# Side-chain replacements in a minibinder against acyl-CoA thioester hydrolase

The target is acyl-CoA thioester hydrolase from Hymenobacter.

Target sequence: METPSAAAFRFSRLLTVQPQDIDELNHVNNVQYVRWVQDTAGAHWLTAYPPGEREQYIWVVREHRVQYRHPALLGEELRCTTWIGEVRGAQCQRFVRIERAQDGKLLCEAETQWVLLDPATKRPVRIEADVVARLWGPV

Starting binder sequence: MLKFVRLRMKKGGKDYELRIVYDEDEKSLFIYYYIDGEQKVKLKVDLRKNSLKQVVKKLKKEFEKKGLNLKEFISEEELEKTLKKLVESAQ

This is the structural model for those sequences.
């Protein structure tokens, strides 16, 4: 009996910790995790909206809430996973988890509030259903 | 506020999904159907003018226009329950 089931959508990508990510204390710089969080959201967006379509959208961050669970080390491969949560008005809640790919250890997790702007006026604009539908379903 | 649910089924090596968005401010449902990531059906229905039963009927008709059969993915009863839960839920 085949029936559809509710399914969460997740976008994932891999990255490898580089020498420039490491501070003078041999740990990944905490600001770098924020960059990875933002870059992962961007990567997901790029899969949903190819060039030529995405230029009509400007996204800005309103806030990040970032929790550092365990340090990443030079040369480690990280799996960064993101999904959207609540969408209200011009604002989209987005989650990111950064895990060590080798063993699945949670290294960092974040919640980001993204705001959609009109590229002409730079004012917040309402997020429409088509945008949400696209963010669930990159191929 | 937008509320949303994604229903997915793998069948015969293909990936089928229905993405449903409810816009509380507009009082409208947006329904998108995909086969292997390609959008096959798109429907917008204003709930100020239509019941959930009418949404299901309209979606069935849109499937038929594309040579598709909604019942192969989900029963009309189960779809109506899903829509009601989505429209009435807090997220």
């Amino acid at each position: 009996m085949e029936t559809p089931s509710a399914a969460a959508f997740r976008f994932s990508r891999l990255l490898t910790v580089q020498p420039q990510d490491i501070d003078e204390l041999n740990h990944v710089n905490n600001v770098q995790y924020v960059r990875w969080v933002q870059d992962t959201a961007g990567a997901h967006w790029l899969t949903a909206y190819p060039p030529g379509e995405r230029e009509q959208y400007i996204w800005v961050v309103r806030e990040h809430r970032v929790q550092y669970r365990h340090p990443a080390l030079l040369g480690e491969e990280l799996r960064c996973t993101t999904w959207i949560g609540e969408v209200r008005g011009a604002q989209c809640q987005r989650f990111v988890r950064i895990e060590r790919a080798q063993d699945g250890k949670l290294l960092c997790e974040a919640e980001t509030q993204w705001v959609l702007l009109d590229p002409a006026t730079k004012r917040p604009v309402r997020i429409e259903a088509d945008v949400v539908a696209r963010l669930w379903g990159p191929v | 506020m937008l509320k949303f649910v994604r229903l997915r089924m793998k069948k015969g090596g293909k990936d089928y999904e229905l993405r449903i968005v409810y816009d509380e401010d507009e009082k409208s449902l947006f329904i998108y159907y995909y086969i292997d990531g390609e959008q096959k059906v798109k429907l917008k229905v204003d709930l100020r003018k239509n019941s959930l039963k009418q949404v299901v009927k309209k979606l069935k008709k849109e499937f038929e226009k594309k040579g598709l059969n909604l019942k192969e993915f989900i029963s009309e009863e189960e779809l109506e329950k899903t829509l009601k839960k989505l429209v009435e839920s807090a997220q």

All structures and binding effects here are computed, not measured.

## R8H and Y32D

Let's talk about R8H with Y32D, which is predicted to hurt binding. Binder H8 keeps the backbone hydrogen bond to target S5, but D32 loses tyrosine's hydrogen bonds to target D130. Binder K42's salt bridge to D130 also disappears, plausibly because the two aspartates repel.

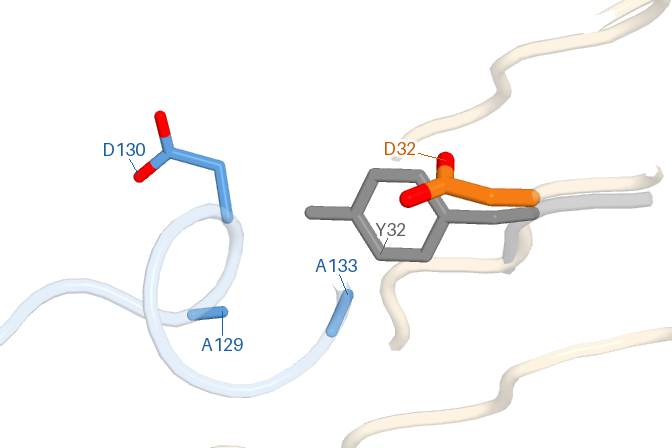
Y32D, with the old side chain gray, the new one orange, and target A129, D130 and A133 blue. Each close-up shows one of several predicted models, with close polar atoms joined by dashes; only those that persist from model to model count as bonds in the text.

## L2F, R8F, K10R and F30E

Here's my read on L2F, R8F, K10R and F30E: a large loss in predicted affinity. In the starting binder, L2 rests against target V87 and V132, and F30 against target A129. Bulk or charge may disturb these nonpolar contacts, but no reliable complex emerges to confirm that.

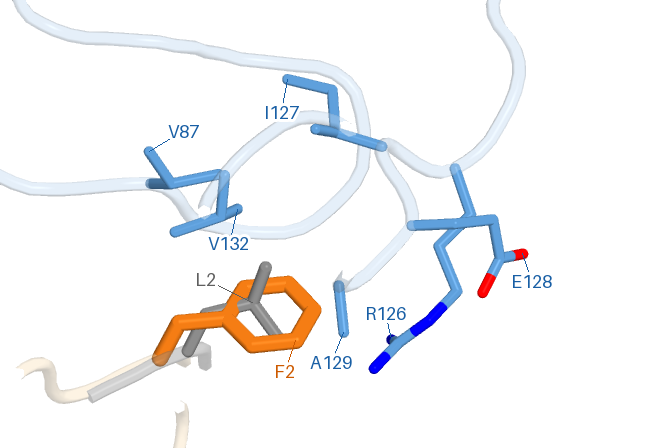
L2F beside target V87, I127 and V132.

## V5L, L7K, I20L and D25I

When V5L, L7K, I20L and D25I are introduced, the modelled complex is weaker. Binder position 7 moves from target A6 to target P4 and S5, while positions 5 and 20 lose faint contacts. Uncharged I25 cannot keep aspartate's salt bridge to target R126, which may contribute.

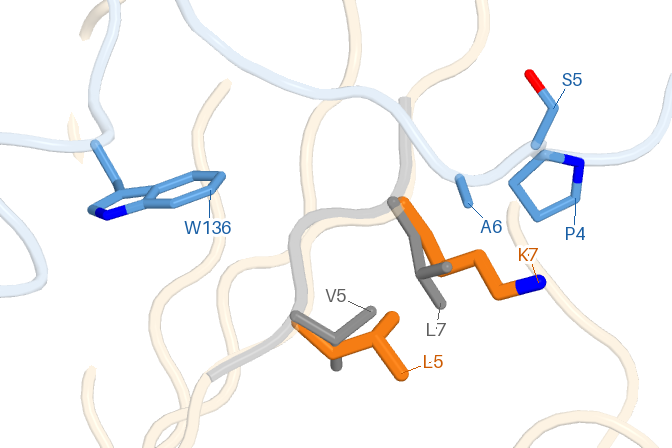
L7K and V5L near target P4, S5, A6 and W136.

## F4P

The F4P variant is expected to bind about as strongly. Proline gives up target I84 but still touches V132 and W136, and binder R6 gains a hydrogen bond to the W136 backbone. The aromatic ring seems dispensable. The starting design remains the running best.

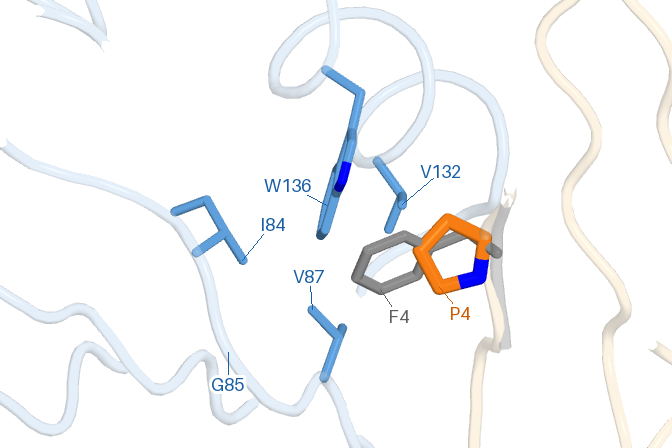
F4P beside target I84, V132 and W136.

## F4L, V5S, M9P and F30Y

Let's take F4L, V5S, M9P and F30Y, which together hurt predicted binding. Binder P9 loses methionine's packing along target E2, T3 and P4, and binder R6 and R8 lose their backbone bonds to target A7 and S5. Proline lacks an amide hydrogen and may disrupt this stretch of strand, though its effect is not isolated.

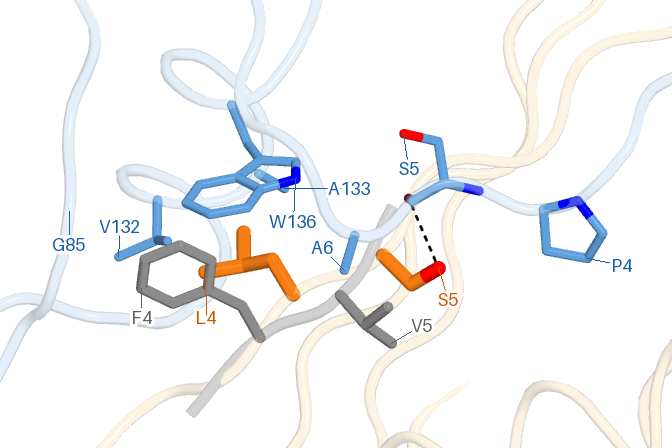
F4L and V5S near target S5, V132 and W136.

## L2G and Y32L

My read on L2G with Y32L is a steep drop in predicted affinity. The binder cannot be placed with confidence. Glycine removes the side chain that met target V87 and V132, and leucine lacks the hydroxyl that bonded to target D130. Either could be responsible.

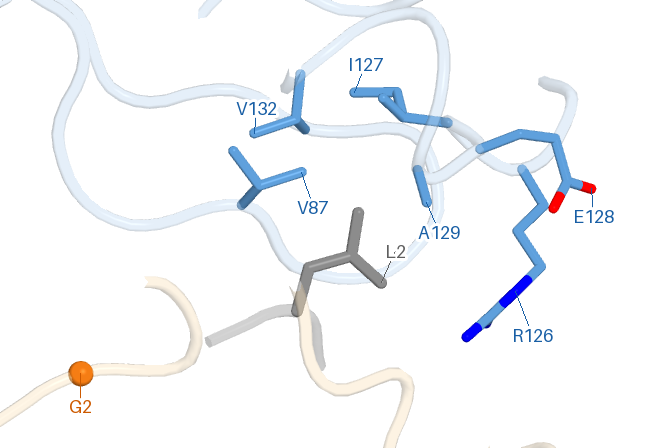
L2G, laid onto the earlier design's pose, near target V87 and V132.

## F4P, E17D, E24S and I31F

When F4P, E17D, E24S and I31F are introduced, the modelled complex is tighter, and this variant becomes the running best. Binder P4 again meets target V132 and W136, D17 grazes target P138, and S24 and F31 make no lasting contact. Since F4P alone changes little, the other replacements probably matter, but the contacts do not show how.

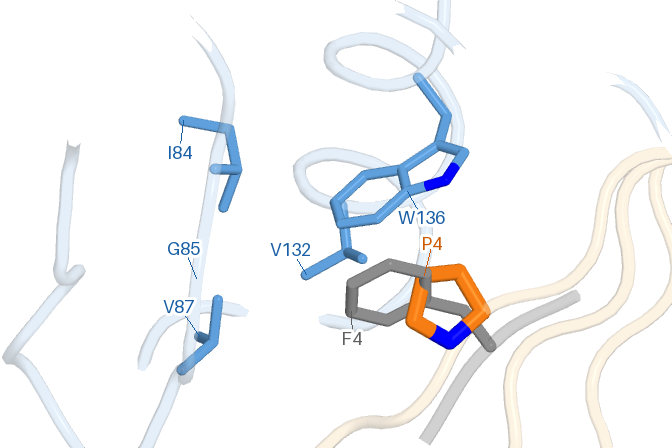
F4P with target I84, V87, V132 and W136.

## V21W

The V21W variant is predicted to bind far less strongly, with no dependable bound arrangement. In the running best, binder V21 nestles against A129, V132 and A133 on a target helix. Tryptophan is probably too large for that space.

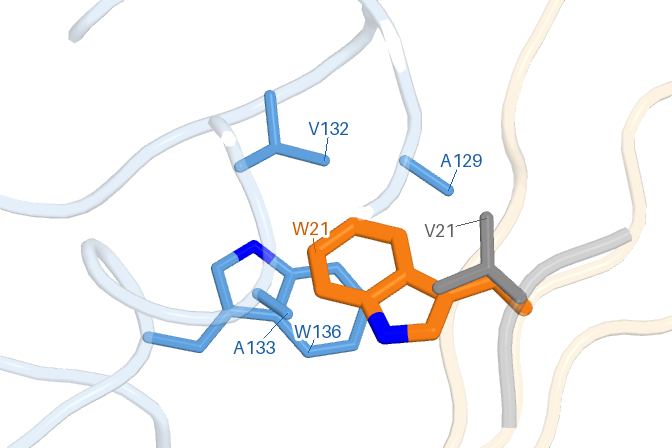
V21W facing target A129, V132, A133 and W136.

## M1L and K11I

Let's talk about M1L with K11I, which helps predicted binding and is carried forward. Binder L1 keeps methionine's contacts with target E86 and R88, while I11 has no stable partner. Binder V5 now lies against target P4 and S5, and R6 switches its backbone bond from target A7 to S5. Neither replacement can be credited alone.

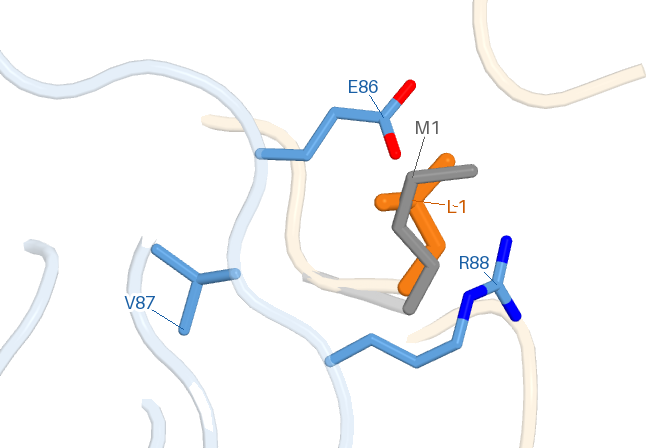
M1L beside target E86, V87 and R88.

## L2V and Y32F

Here's my read on L2V with Y32F: a large loss in computed affinity. Binder V2 keeps the backbone bond to target V87 but no longer reaches I127. Binder F32 packs as tyrosine did but cannot hydrogen-bond to the target D130 backbone. Leucine's reach, tyrosine's hydroxyl or both appear important.

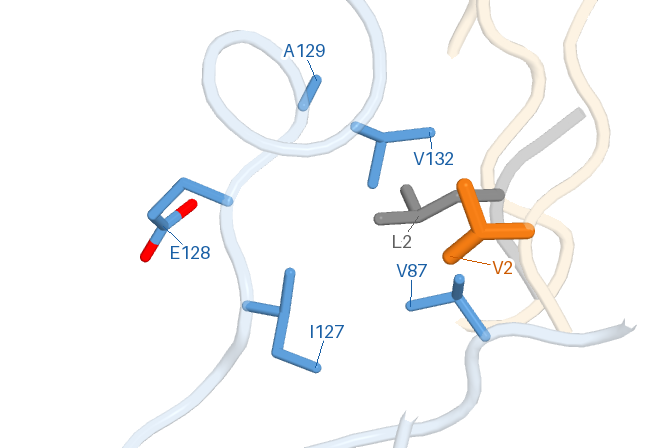
L2V near target V87, I127 and V132.

## R19Y

When R19Y is introduced, the modelled complex is much weaker. Tyrosine adds packing against target W136 and V139 but loses arginine's hydrogen bond to the A133 backbone, and binder R6 loses its bond to W136. This helix end probably prefers a flexible, positive donor for its backbone carbonyls.

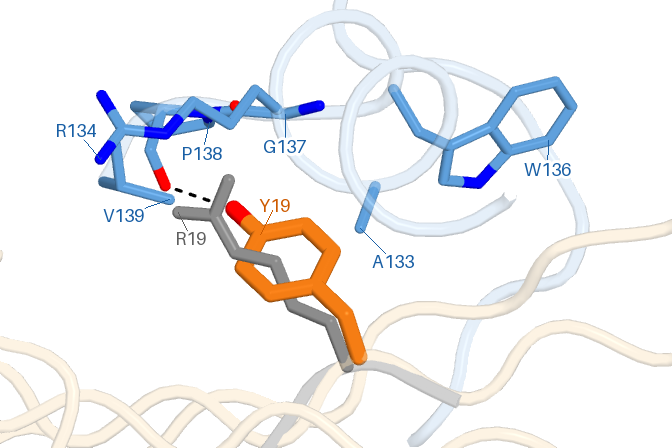
R19Y among target A133, W136, G137 and V139.

## P4F, V5I, K10E and V21I

The variant with P4F, V5I, K10E and V21I is expected to bind far less strongly. Binder F4 regains target I84, I5 loses packing with target P4 and S5, and E10 stays unengaged. Binder I21 touches the same residues as valine, so crowding there is possible, but the contacts leave the cause unclear.

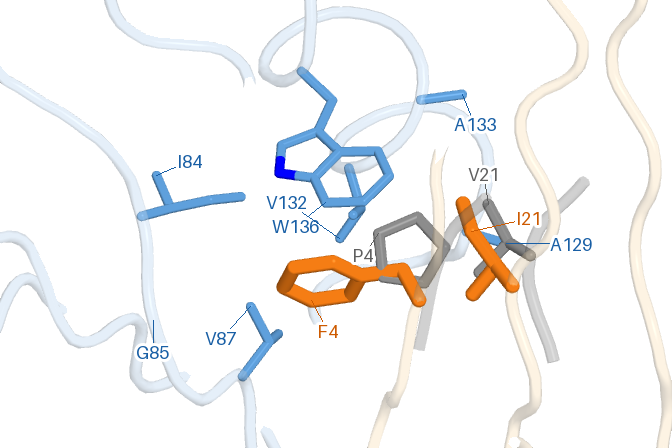
P4F and V21I near target I84, A129, V132 and W136.

## P4I, R8T, F30Y and Y32K

Let's consider P4I, R8T, F30Y and Y32K, which badly hurt predicted binding. Binder K32 forms a salt bridge with target D130 but gives up tyrosine's packing across A129, D130 and A133, and the binder shifts. A charge pair may not substitute for the ring, although the other replacements could share the blame.

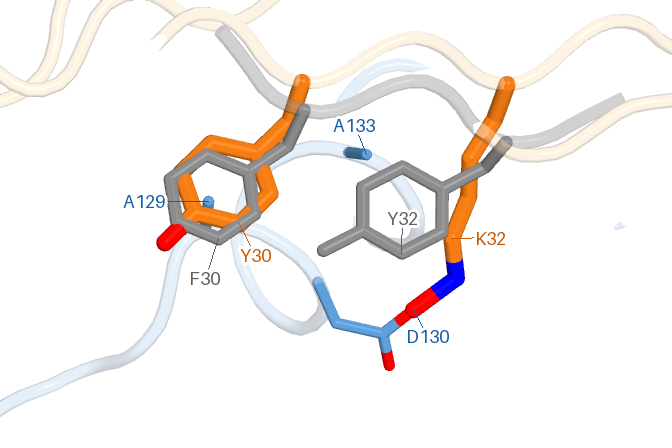
Y32K and F30Y beside target A129, D130 and A133.

## F30I and Y32A

My read on F30I with Y32A is a sharp fall in predicted affinity. No convincing complex forms. Both of the binder's original rings lie against the target helix around A129, so the smaller side chains probably leave it poorly covered.

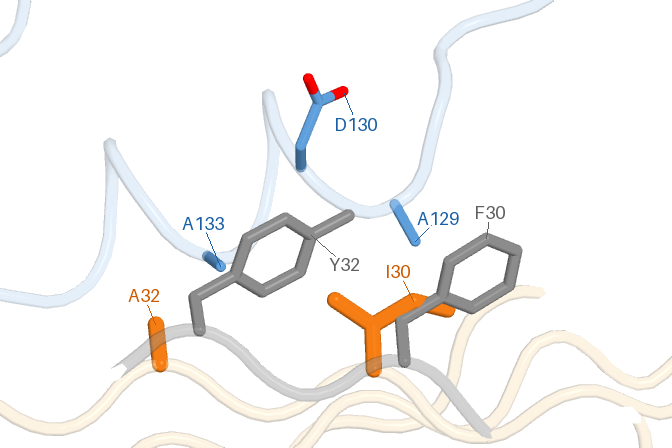
Y32A and F30I beside target A129, D130 and A133.

## V21A and Y34L

When V21A and Y34L are introduced, the computed complex is far weaker and its geometry uncertain. Alanine may leave a gap against target A129, V132 and A133, while replacing binder Y34 may cost its contact with target V139.

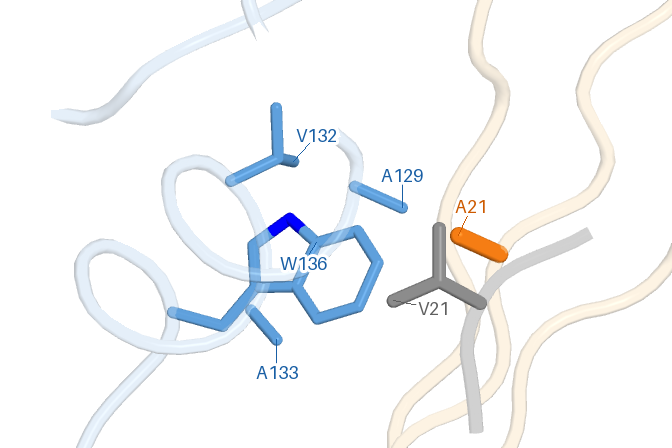
V21A facing target A129, V132 and A133.

## L1M, P4F, R19K and Y22F

The variant with L1M, P4F, R19K and Y22F is predicted to bind less strongly. Binder K19 preserves arginine's hydrogen bonds, F4 keeps proline's partners, and F22 makes no regular contact. Binder M1 loses target E86, and V5 loses its packing, but no single cause stands out.

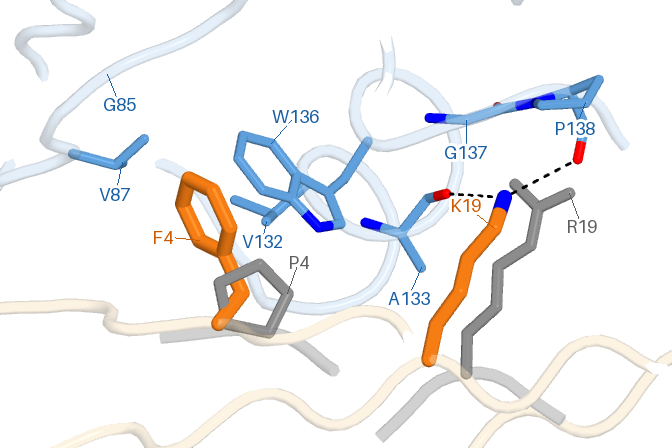
R19K and P4F near target V132, A133, W136 and P138.

## L1M, P4A, R8V and M9F

Let's talk about L1M, P4A, R8V and M9F, which leave predicted binding about the same and are not kept. Binder V8 gains a backbone bond to target S5 and contact with A7, while F9 meets target P4. Binder M1 and A4 lose target E86 and V132, respectively, so gains and losses may cancel.

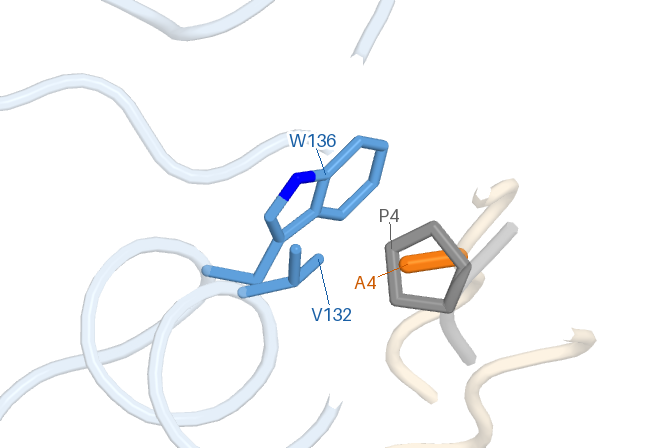
P4A beside target V132 and W136.

## R8V

Here's my read on R8V alone: a gain in predicted affinity, giving a new running best. Arginine only brushed target M1 and E2, whereas valine lies against target A7 and forms a backbone bond with S5. The binder shifts, and its R6 pairs with target A7 again. Valine's preference for strands may favor this alignment.

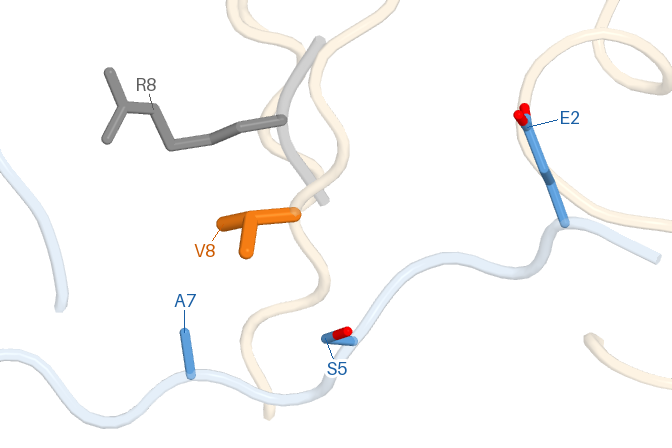
R8V near target E2, S5 and A7.

## V8R, E26D, F30Y and D46K

When V8R, E26D, F30Y and D46K are introduced, the modelled complex is much weaker. Binder R8 keeps the backbone bond to target S5 but loses A7, and the shorter D26 loses the salt bridge to target R126. Both losses may contribute. Binder Y30 still meets target A129, and K46 has no consistent partner.

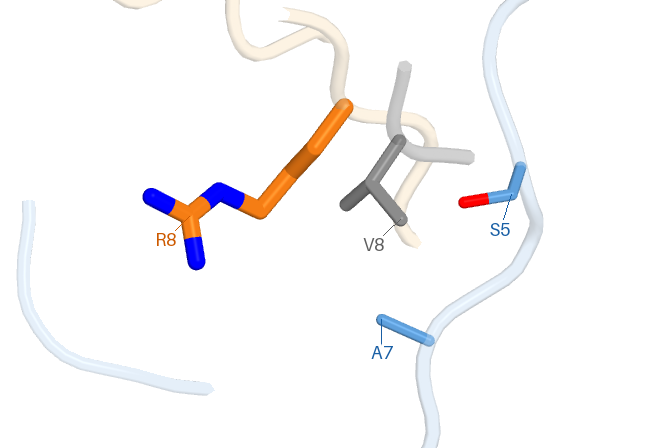
V8R beside target S5 and A7.

## What this target wants from a binder

The best design overall carries M1L, F4P, R8V, K11I, E17D, E24S and I31F, and is predicted to bind far better than the start.

Final sequence: LLKPVRLVMKIGGKDYDLRIVYDSDEKSLFFYYYIDGEQKVKLKVDLRKNSLKQVVKKLKKEFEKKGLNLKEFISEEELEKTLKKLVESAQ

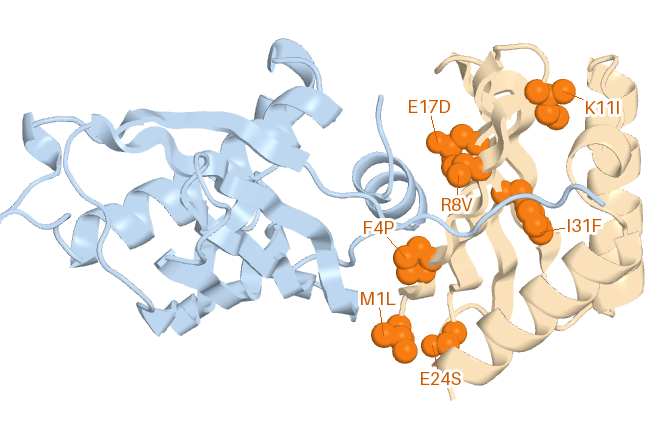
The final complex, with the target pale blue, the binder pale orange and the changed side chains as orange spheres.

The predictions favor a close nonpolar fit against the target helix: valine at binder position 21, phenylalanine at 30, and tyrosine at 32, whose hydroxyl bonds to target D130. They also favor leucine at 2 against target V87 and V132, and arginine at 19 for the backbone carbonyls at the helix end. The evidence for positions 2, 30 and 32 comes only from combined replacements.

Along the target's N-terminal segment, the models favor backbone pairing through binder positions 6 and 8, with valine at 8. Position 4 accepts proline or phenylalanine. At the edges, binder D23 and E26 pair with target R126, and binder K42 with target D130.

The predictions argue most directly against tryptophan at 21 and tyrosine at 19. Less directly, they warn against shrinking position 21, resizing position 2, altering the rings at 30 and 32, or losing salt bridges to target R126.